# Editing an Antibody Fv Against Prefoldin Subunit Alpha

The target is prefoldin subunit alpha from Desulfurococcaceae, possibly one domain of it.

Target sequence: MSKESGEERRVVTVEELIARATQLREYLNLLNSQIESLTLQASELQLVINTLNSLPETSSSNLMVLDRFNTVFIPININENWLNHVIVNIGGSYYIKTNRDKAVELINKRLDSVKRVLDELVKRYQIVLNEYNAIQRVLSAVYAKIMEEKKETSVDTSTAG

Starting binder, heavy chain (HC) then light chain (LC), each numbered sequentially: VH: EVQLVESGGGLVKPGGSLKLSCAASGFFLDVFWMSWVRQSPEKRLEWVATIKPGHNKTYYPDSVKGRFTISRDNAKNTLYLQMSSLRSDDTAIYYCTRRENPAYPLNYWGQGTILTVSS VL: DIVVTQSPKFMSTSAGDRVSITCKARQDFFFFYNWYQQKPGQSPKLLIYRESKRYTGVPDRFTGSGSGTDFTLTISSVQSEDVADYFCQQTRGSPLTFGAGTKLELK

Backbone model:
């Protein structure tokens, strides 16, 4: 078993830096995807809140849109007692029946939780990005040194002219 | 130090084409959300293109979709905006901008390059 | 397209005054809301992001607030260097929508 741990010199190869940068870039892409997904989830929760607060409190005829892009509408009648008969998913297969105000409260709490997770993902993204940038600055310095050596060789052997 | 330097603006006749460049320094643009934002003579700001990191997916508003193409060359660390079928209302200062992710603001802006579309 | 309504369009005030600029946004979707300052002859600079967070180097006198449909940038004591155009902006990723701007001048 080699003593690679701890006591081997601290020489980090260009290949190792490239591998670490690649790994960090992949992680940054994953974090971006997660941020995008949670942003859409937050949008759906906000739409629910807006809809619950906008529905008539008395019996009425309305149009219900079937998608969030307003592609298809169907006519509906809203039951005048709906304010006390809102069914909310509270996790997995579990649902509760409650009133509109409590439902809005529950959805707001979930929206706040999504916002907190988004905040943490953004912070983690910045930490990972800082490490990525630090590695890229080292790689740039190494590549500049290599290009300087190639320029010296090119000037010596390339077209004087 | 993070810098974005736009170039390639000028005077173009309606229907013409022009390609803007944005040279990035102090960072590698391939892991950032890069966008072009323009400012009209009336000082209105309008987003015109975004390129997403990773798979280089692009996004445009309806006002320029089909006429503008955002792209990047990672080897040159340069962002581009290819514009065609230019109209007088495309006259603006064009800014190159950077953000880290979709939740982050446009925290770096270039100095802008001026496009004038006039007969 | 999504519209962000910003008011007032022009504001003339005295140094040391408290001023507020409002941005009214469409509430159908969740968005991140940001504020930018643009001094004459300069590019826009970030002031406030994600509704209320001050960007690095932004003085304490700038505060962002609001939720729902109404967002406010407040300058608690206007300084001469605050003469600029101010823009709110909302986004959910790729669509970036800016308010029409507010010009702040000193009397």

Every structure and binding call below is computed; none was measured in an experiment.

## CDR-H3, CDR-H2 and CDR-L1

Candidate 1 changes the starting design, which serves as the first reference, with HC N101H and LC F29V. HC N101, in CDR-H3, packs against target I35 and Y125. LC F29, in CDR-L1, only grazes target Q46.

The HC N101H, LC F29V mutant should, by prediction, bind the target far less avidly than the reference, which therefore stays. Neither new side chain settles into a reliable modelled position. The contacts do not explain the size of the loss, and the two edits cannot be separated here.

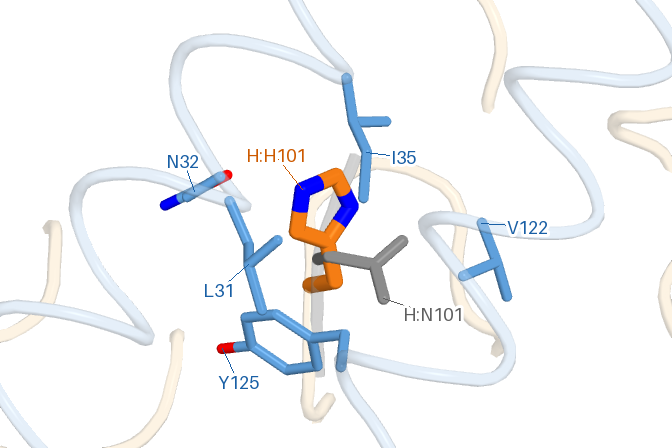
Close-up of HC N101H, with the old side chain in gray, the new one in orange and target residues L31, N32, I35, V122 and Y125 in blue. Here and below, any dashes link polar atoms that lie close in one sampled model; the text follows the consensus of the predictions, so the two can differ.

Candidate 2 combines HC G54W, LC Q27N and LC F30N. HC G54, in CDR-H2, lightly brushes target N29, and LC Q27 has no lasting contact. LC F30 is far busier: its ring packs among target T39, A42, S43, K115 and L118, while its backbone hydrogen-bonds to S43.

The sequence containing HC G54W, LC Q27N and LC F30N is predicted to bind the target more loosely, so the reference is kept. None of the three new residues has a dependable placement. A likely contributor is F30N, which swaps a large aromatic ring for a small polar side chain beside A42 and L118.

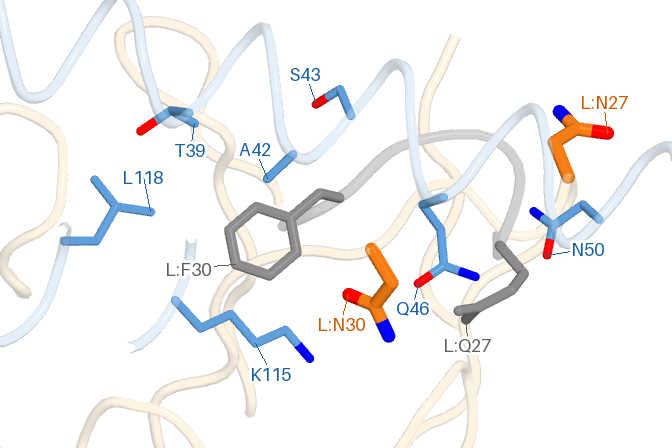
LC F30N and LC Q27N, laid onto the earlier design's pose, near target T39, A42, S43, Q46, N50, K115 and L118.

## CDR-H2 and CDR-L3

Candidate 3 carries HC F32Y, HC K52L and LC R92G. HC F32, in CDR-H1, packs on target L129. HC K52, in CDR-H2, forms a salt bridge with target E36. LC R92, in CDR-L3, packs on T39 and S43 and hydrogen-bonds to S43, but sits near the like charge of target R68.

Re: HC F32Y, HC K52L and LC R92G on this binder — predicted to bind the target much more loosely. The reference does not move. The model cannot place the new side chains with any certainty. K52L probably hurts, because leucine has no charge to offer E36, though the other two edits may share the blame.

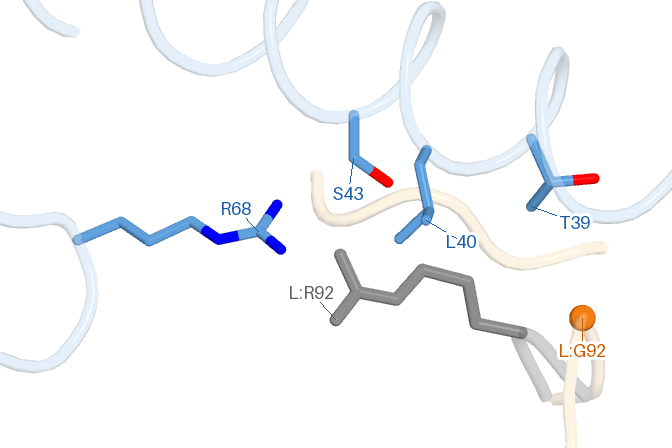
LC R92G, laid onto the earlier design's pose, with target T39, L40, S43 and R68.

Candidate 4 pairs HC N101H with LC R92F. As before, HC N101 rests on target I35 and Y125, and LC R92 packs on T39 and S43, hydrogen-bonds to S43 and lies close to R68.

For the HC N101H, LC R92F variant, the interface with the target is predicted to bind much worse, and the reference holds. Both replacements are left without a trustworthy pose. One plausible reason is that phenylalanine puts a nonpolar ring where a polar side chain had met S43.

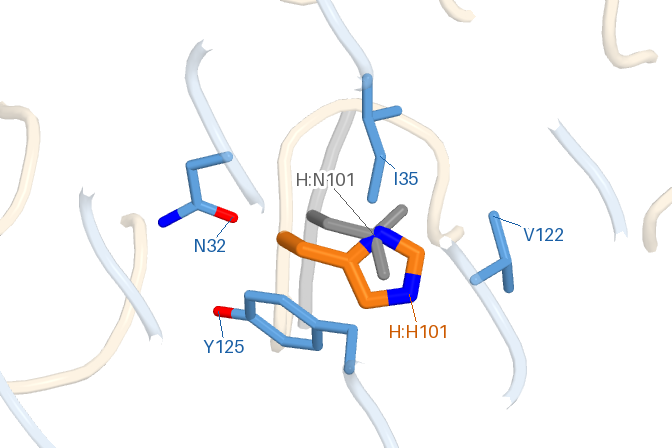
HC N101H in close-up with target N32, I35, V122 and Y125.

Candidate 5 makes three edits: HC F28P, HC K52R and LC R92H. HC F28, in CDR-H1, packs on target Q136. HC K52 holds its salt bridge with E36, and LC R92 has the T39, S43 and R68 surroundings already described.

Record for HC F28P, HC K52R and LC R92H. Predicted outcome: gain of affinity. All three edits carry forward in a new reference.

HC P28 now packs on target Y132, and LC H92 packs on T39. HC R52 keeps the salt bridge with E36 and adds side-chain hydrogen bonds to N29, including its backbone, and to S33. Elsewhere, HC W33 packs on N32, while HC H55 and HC Y59 hydrogen-bond to N29 and E36. The HC V31 backbone hydrogen bond to Y125 and the packing of HC Y104 on V122 disappear. Arginine's extra hydrogen bonds, with the positive charge preserved, may account for part of the gain.

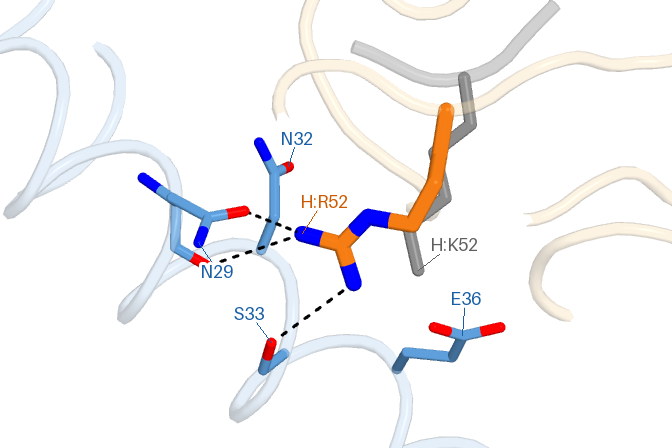
HC K52R in close-up with target N29, N32, S33 and E36.

## CDR-H3 and CDR-L1 again

Candidate 6 tests HC E100Q with HC N101H. HC E100, in CDR-H3, packs on target L129, and its backbone hydrogen-bonds to Y125. Its neighbor HC N101 packs on I35 and Y125.

The HC E100Q, HC N101H mutant should, by prediction, bind the target more avidly than the reference. Both edits join it.

HC Q100 keeps the backbone hydrogen bond, packs on Y125 and L129, and gains a hydrogen bond to Q126. HC H101 packs on V122 as well as I35 and Y125, and LC F32 now packs on T39. The added polar contact with Q126 is one likely source of the gain. N101H also appeared in two weaker candidates, so its effect seems to depend on its company.

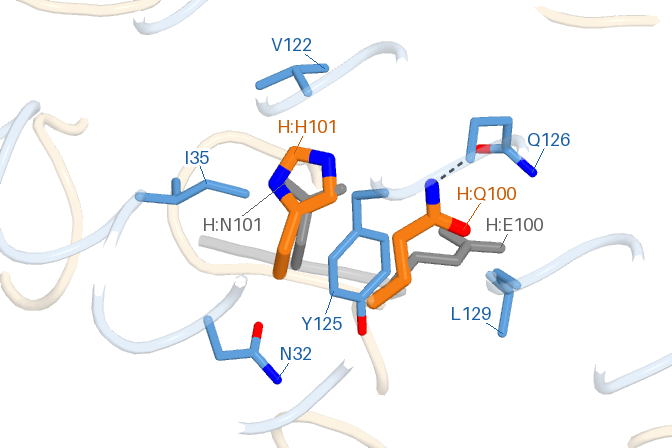
HC E100Q and HC N101H with target N32, I35, V122, Y125, Q126 and L129.

Candidate 7 brings HC A103S, LC D28Y and LC F32Y. HC A103 just grazes target I35 and V122. In CDR-L1, the backbone of LC D28 hydrogen-bonds to N50, and LC F32 packs on T39 and L118.

The sequence containing HC A103S, LC D28Y and LC F32Y is predicted to bind the target far more loosely, leaving the reference unchanged. HC S103 has slight contact with I35 and T39. LC Y28 loses the hydrogen bond and merely skims Q46 and N50, and LC Y32 keeps only a faint touch on L118. Tyrosine's added polar group may suit the L118 side of this site poorly, but the edits were not tested apart.

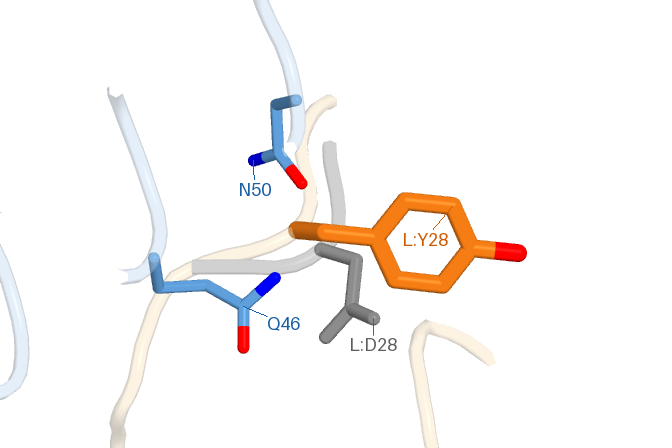
LC D28Y in close-up with target Q46 and N50.

## CDR-H1 and CDR-H2

Candidate 8 applies HC W33H and HC P53S. HC W33, in CDR-H1, hydrogen-bonds to target N32 and packs against it. HC P53, in CDR-H2, has light contact with N29 and N32.

Re: HC W33H and HC P53S on this binder — predicted to bind the target much more loosely. The reference remains in place. Neither new residue can be located reliably. Histidine is smaller than tryptophan, so it probably covers less of the surface around N32.

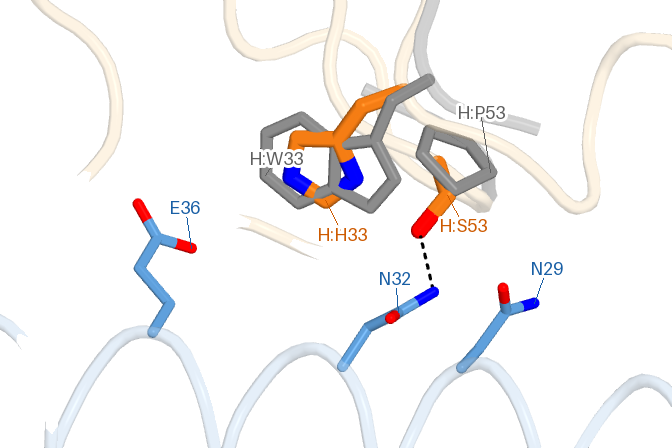
HC W33H and HC P53S with target N29, N32 and E36.

Candidate 9 uses HC P28L and HC R52K. HC P28 packs on target Y132. HC R52 hydrogen-bonds to S33 and forms the salt bridge with E36.

For the HC P28L, HC R52K variant, the interface with the target is predicted to bind much worse, so both edits are dropped. HC L28 turns to Q136, and HC K52 keeps the salt bridge but not the hydrogen bond to S33. HC V31 packs on target L28 and regains its backbone hydrogen bond to Y125, and HC W33 packs on E36, yet these gains do not rescue the prediction. The lost S33 contact may be part of the cost.

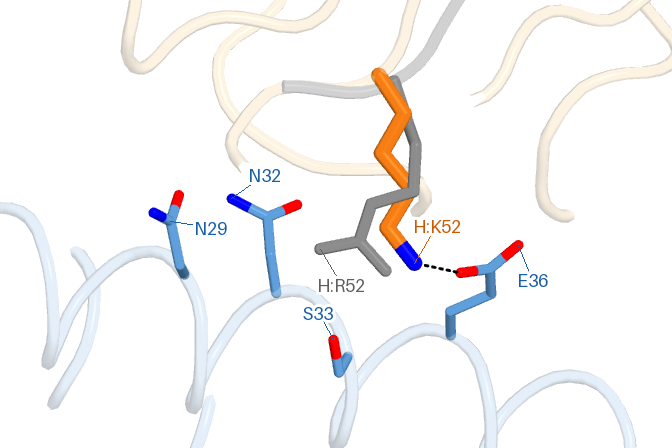
HC R52K in close-up with target N29, N32, S33 and E36.

Candidate 10 joins HC R52Y to LC H92F. HC R52 still bonds to target S33 and E36, and LC H92 hydrogen-bonds to S43.

Record for HC R52Y and LC H92F. Predicted outcome: large loss of affinity. The reference stands. The model gives no dependable position for either aromatic replacement. Tyrosine lacks the positive charge that paired with E36, which is a likely problem.

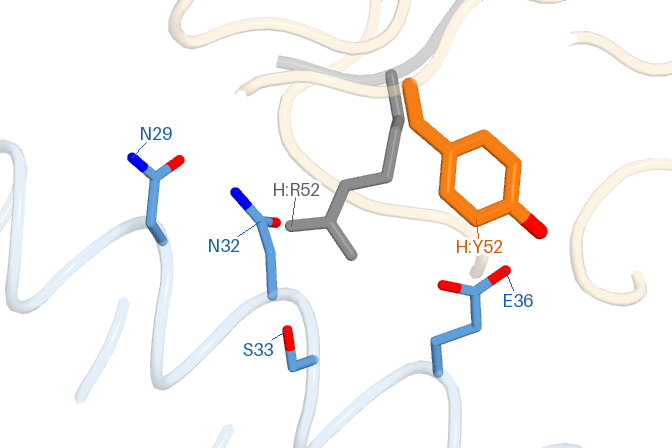
HC R52Y, laid onto the earlier design's pose, with target N29, N32, S33 and E36.

## CDR-H1 with CDR-H3 and the light chain

Candidate 11 contains HC P28Q and HC Q100S. HC P28 packs on target Y132. HC Q100 packs on Y125 and L129, hydrogen-bonds to Q126, and uses its backbone to hydrogen-bond to Y125.

The HC P28Q, HC Q100S mutant should, by prediction, bind the target far less avidly than the reference, which is retained. Both new side chains are poorly defined in the model. Serine is much shorter than glutamine and probably cannot replace all of its contacts.

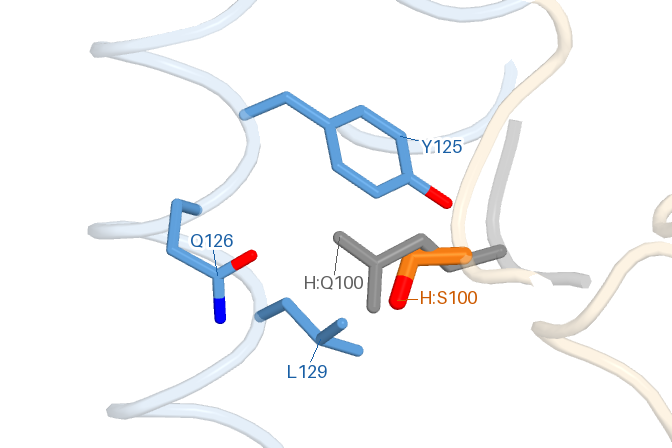
HC Q100S in close-up with target Y125, Q126 and L129.

Candidate 12 introduces HC V31R and HC R52F. HC V31 packs on target R25 and Y132, while HC R52 serves S33 and E36.

The sequence containing HC V31R and HC R52F is predicted to bind the target far more loosely, and neither edit is kept. No reliable pose emerges for either residue. Charge offers a likely reason: one edit brings a positive side chain toward R25, and the other removes the positive partner of E36.

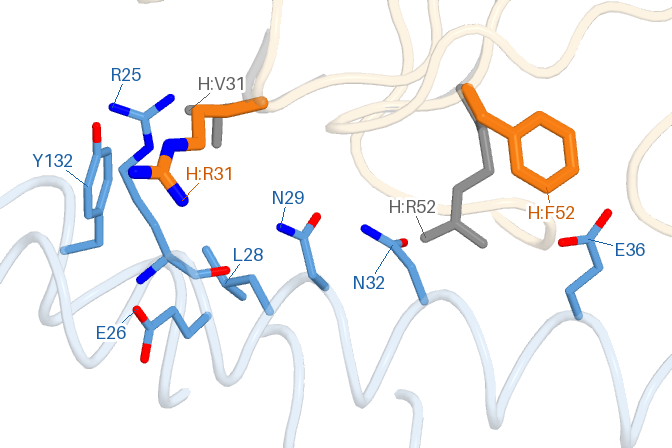
HC V31R and HC R52F, laid onto the earlier design's pose, with target R25, E26, L28, N29, N32, E36 and Y132.

Candidate 13 has HC Q100P, HC H101N and LC F29R. HC Q100 has the Y125, Q126 and L129 contacts just described. HC H101 packs on target I35, V122 and Y125, and LC F29 packs on L47.

Re: HC Q100P, HC H101N and LC F29R on this binder — predicted to bind the target much more loosely. The reference is again unchanged. HC P100 retains only the backbone hydrogen bond to Y125, and HC N101 no longer packs on V122. LC R29 still packs on L47 and gains a salt bridge with E44. HC V31 recovers its backbone hydrogen bond to Y125 but stops packing on R25. Proline has no side-chain amide to replace the Q126 contact, which may contribute to the loss.

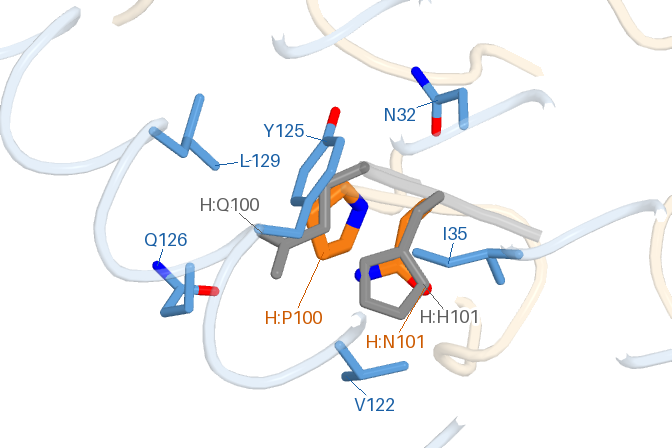
HC Q100P and HC H101N with target N32, I35, V122, Y125, Q126 and L129.

Candidate 14 adds HC L29F and LC S94H. HC L29, in CDR-H1, has no steady contact with the target, and LC S94, in CDR-L3, barely meets E36.

For the HC L29F, LC S94H variant, the interface with the target is predicted to bind better, and both edits enter the reference. HC F29 still makes no steady contact, and LC H94 touches E36 as lightly as serine did. The changes appear nearby: HC P28 also packs on N133, and HC D30 hydrogen-bonds to and packs on Y132. An indirect effect on CDR-H1 is possible, but the contacts do not show how it would arise.

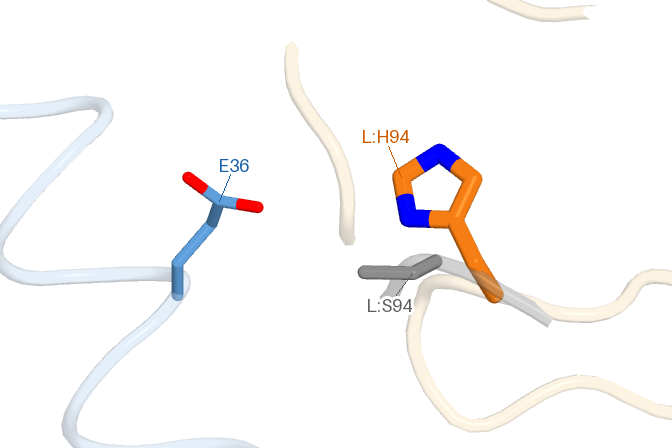
LC S94H in close-up with target E36.

## The finished design

Candidate 14 is the best design overall, and it is predicted to bind far better than the start. It carries HC F28P, L29F, K52R, E100Q and N101H, with LC R92H and S94H.

Final binder: VH: EVQLVESGGGLVKPGGSLKLSCAASGFPFDVFWMSWVRQSPEKRLEWVATIRPGHNKTYYPDSVKGRFTISRDNAKNTLYLQMSSLRSDDTAIYYCTRRQHPAYPLNYWGQGTILTVSS VL: DIVVTQSPKFMSTSAGDRVSITCKARQDFFFFYNWYQQKPGQSPKLLIYRESKRYTGVPDRFTGSGSGTDFTLTISSVQSEDVADYFCQQTHGHPLTFGAGTKLELK

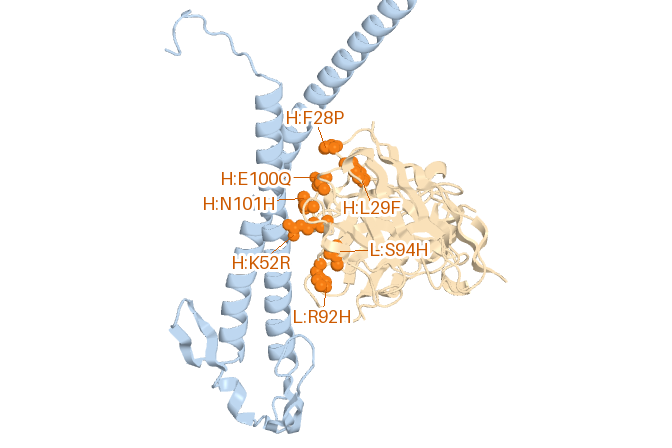
The whole final complex, with the target in pale blue, the binder in pale orange and the side chains that differ from the start as orange spheres.

## What this target wants from a binder

The predictions favor a long, positively charged side chain at HC 52, facing target E36. Arginine, which also hydrogen-bonds to N29 and S33, looks better than lysine, while every candidate with leucine, tyrosine or phenylalanine there fell far behind. Each had other edits too, so the size of the effect is uncertain.

At HC 100, glutamine is favored for its reach to Y125, Q126 and L129; serine and proline appeared only in losing candidates. Histidine at HC 101 can work against I35, V122 and Y125, but its mixed record makes it dependent on context. Tryptophan at HC 33 and proline at HC 28 are also worth keeping, with the same caution about paired edits. At HC 31, a small nonpolar residue seems safer than a positive charge near R25.

On the light chain, the predictions favor aromatic, nonpolar side chains at LC 30 and LC 32, against T39 and L118. Phenylalanine at LC 29 is the safer choice too, since valine and arginine both came with losses. Histidine suits LC 92 better than glycine or phenylalanine in the combinations tried.

Two salt bridges in the final model, HC D30 with target R25 and LC R50 with target D119, were never edited, but their matched charges are a sensible feature to preserve. Above all, avoid removing charge opposite E36, adding positive charge beside R25, or trading the light chain's buried-looking rings for small polar groups.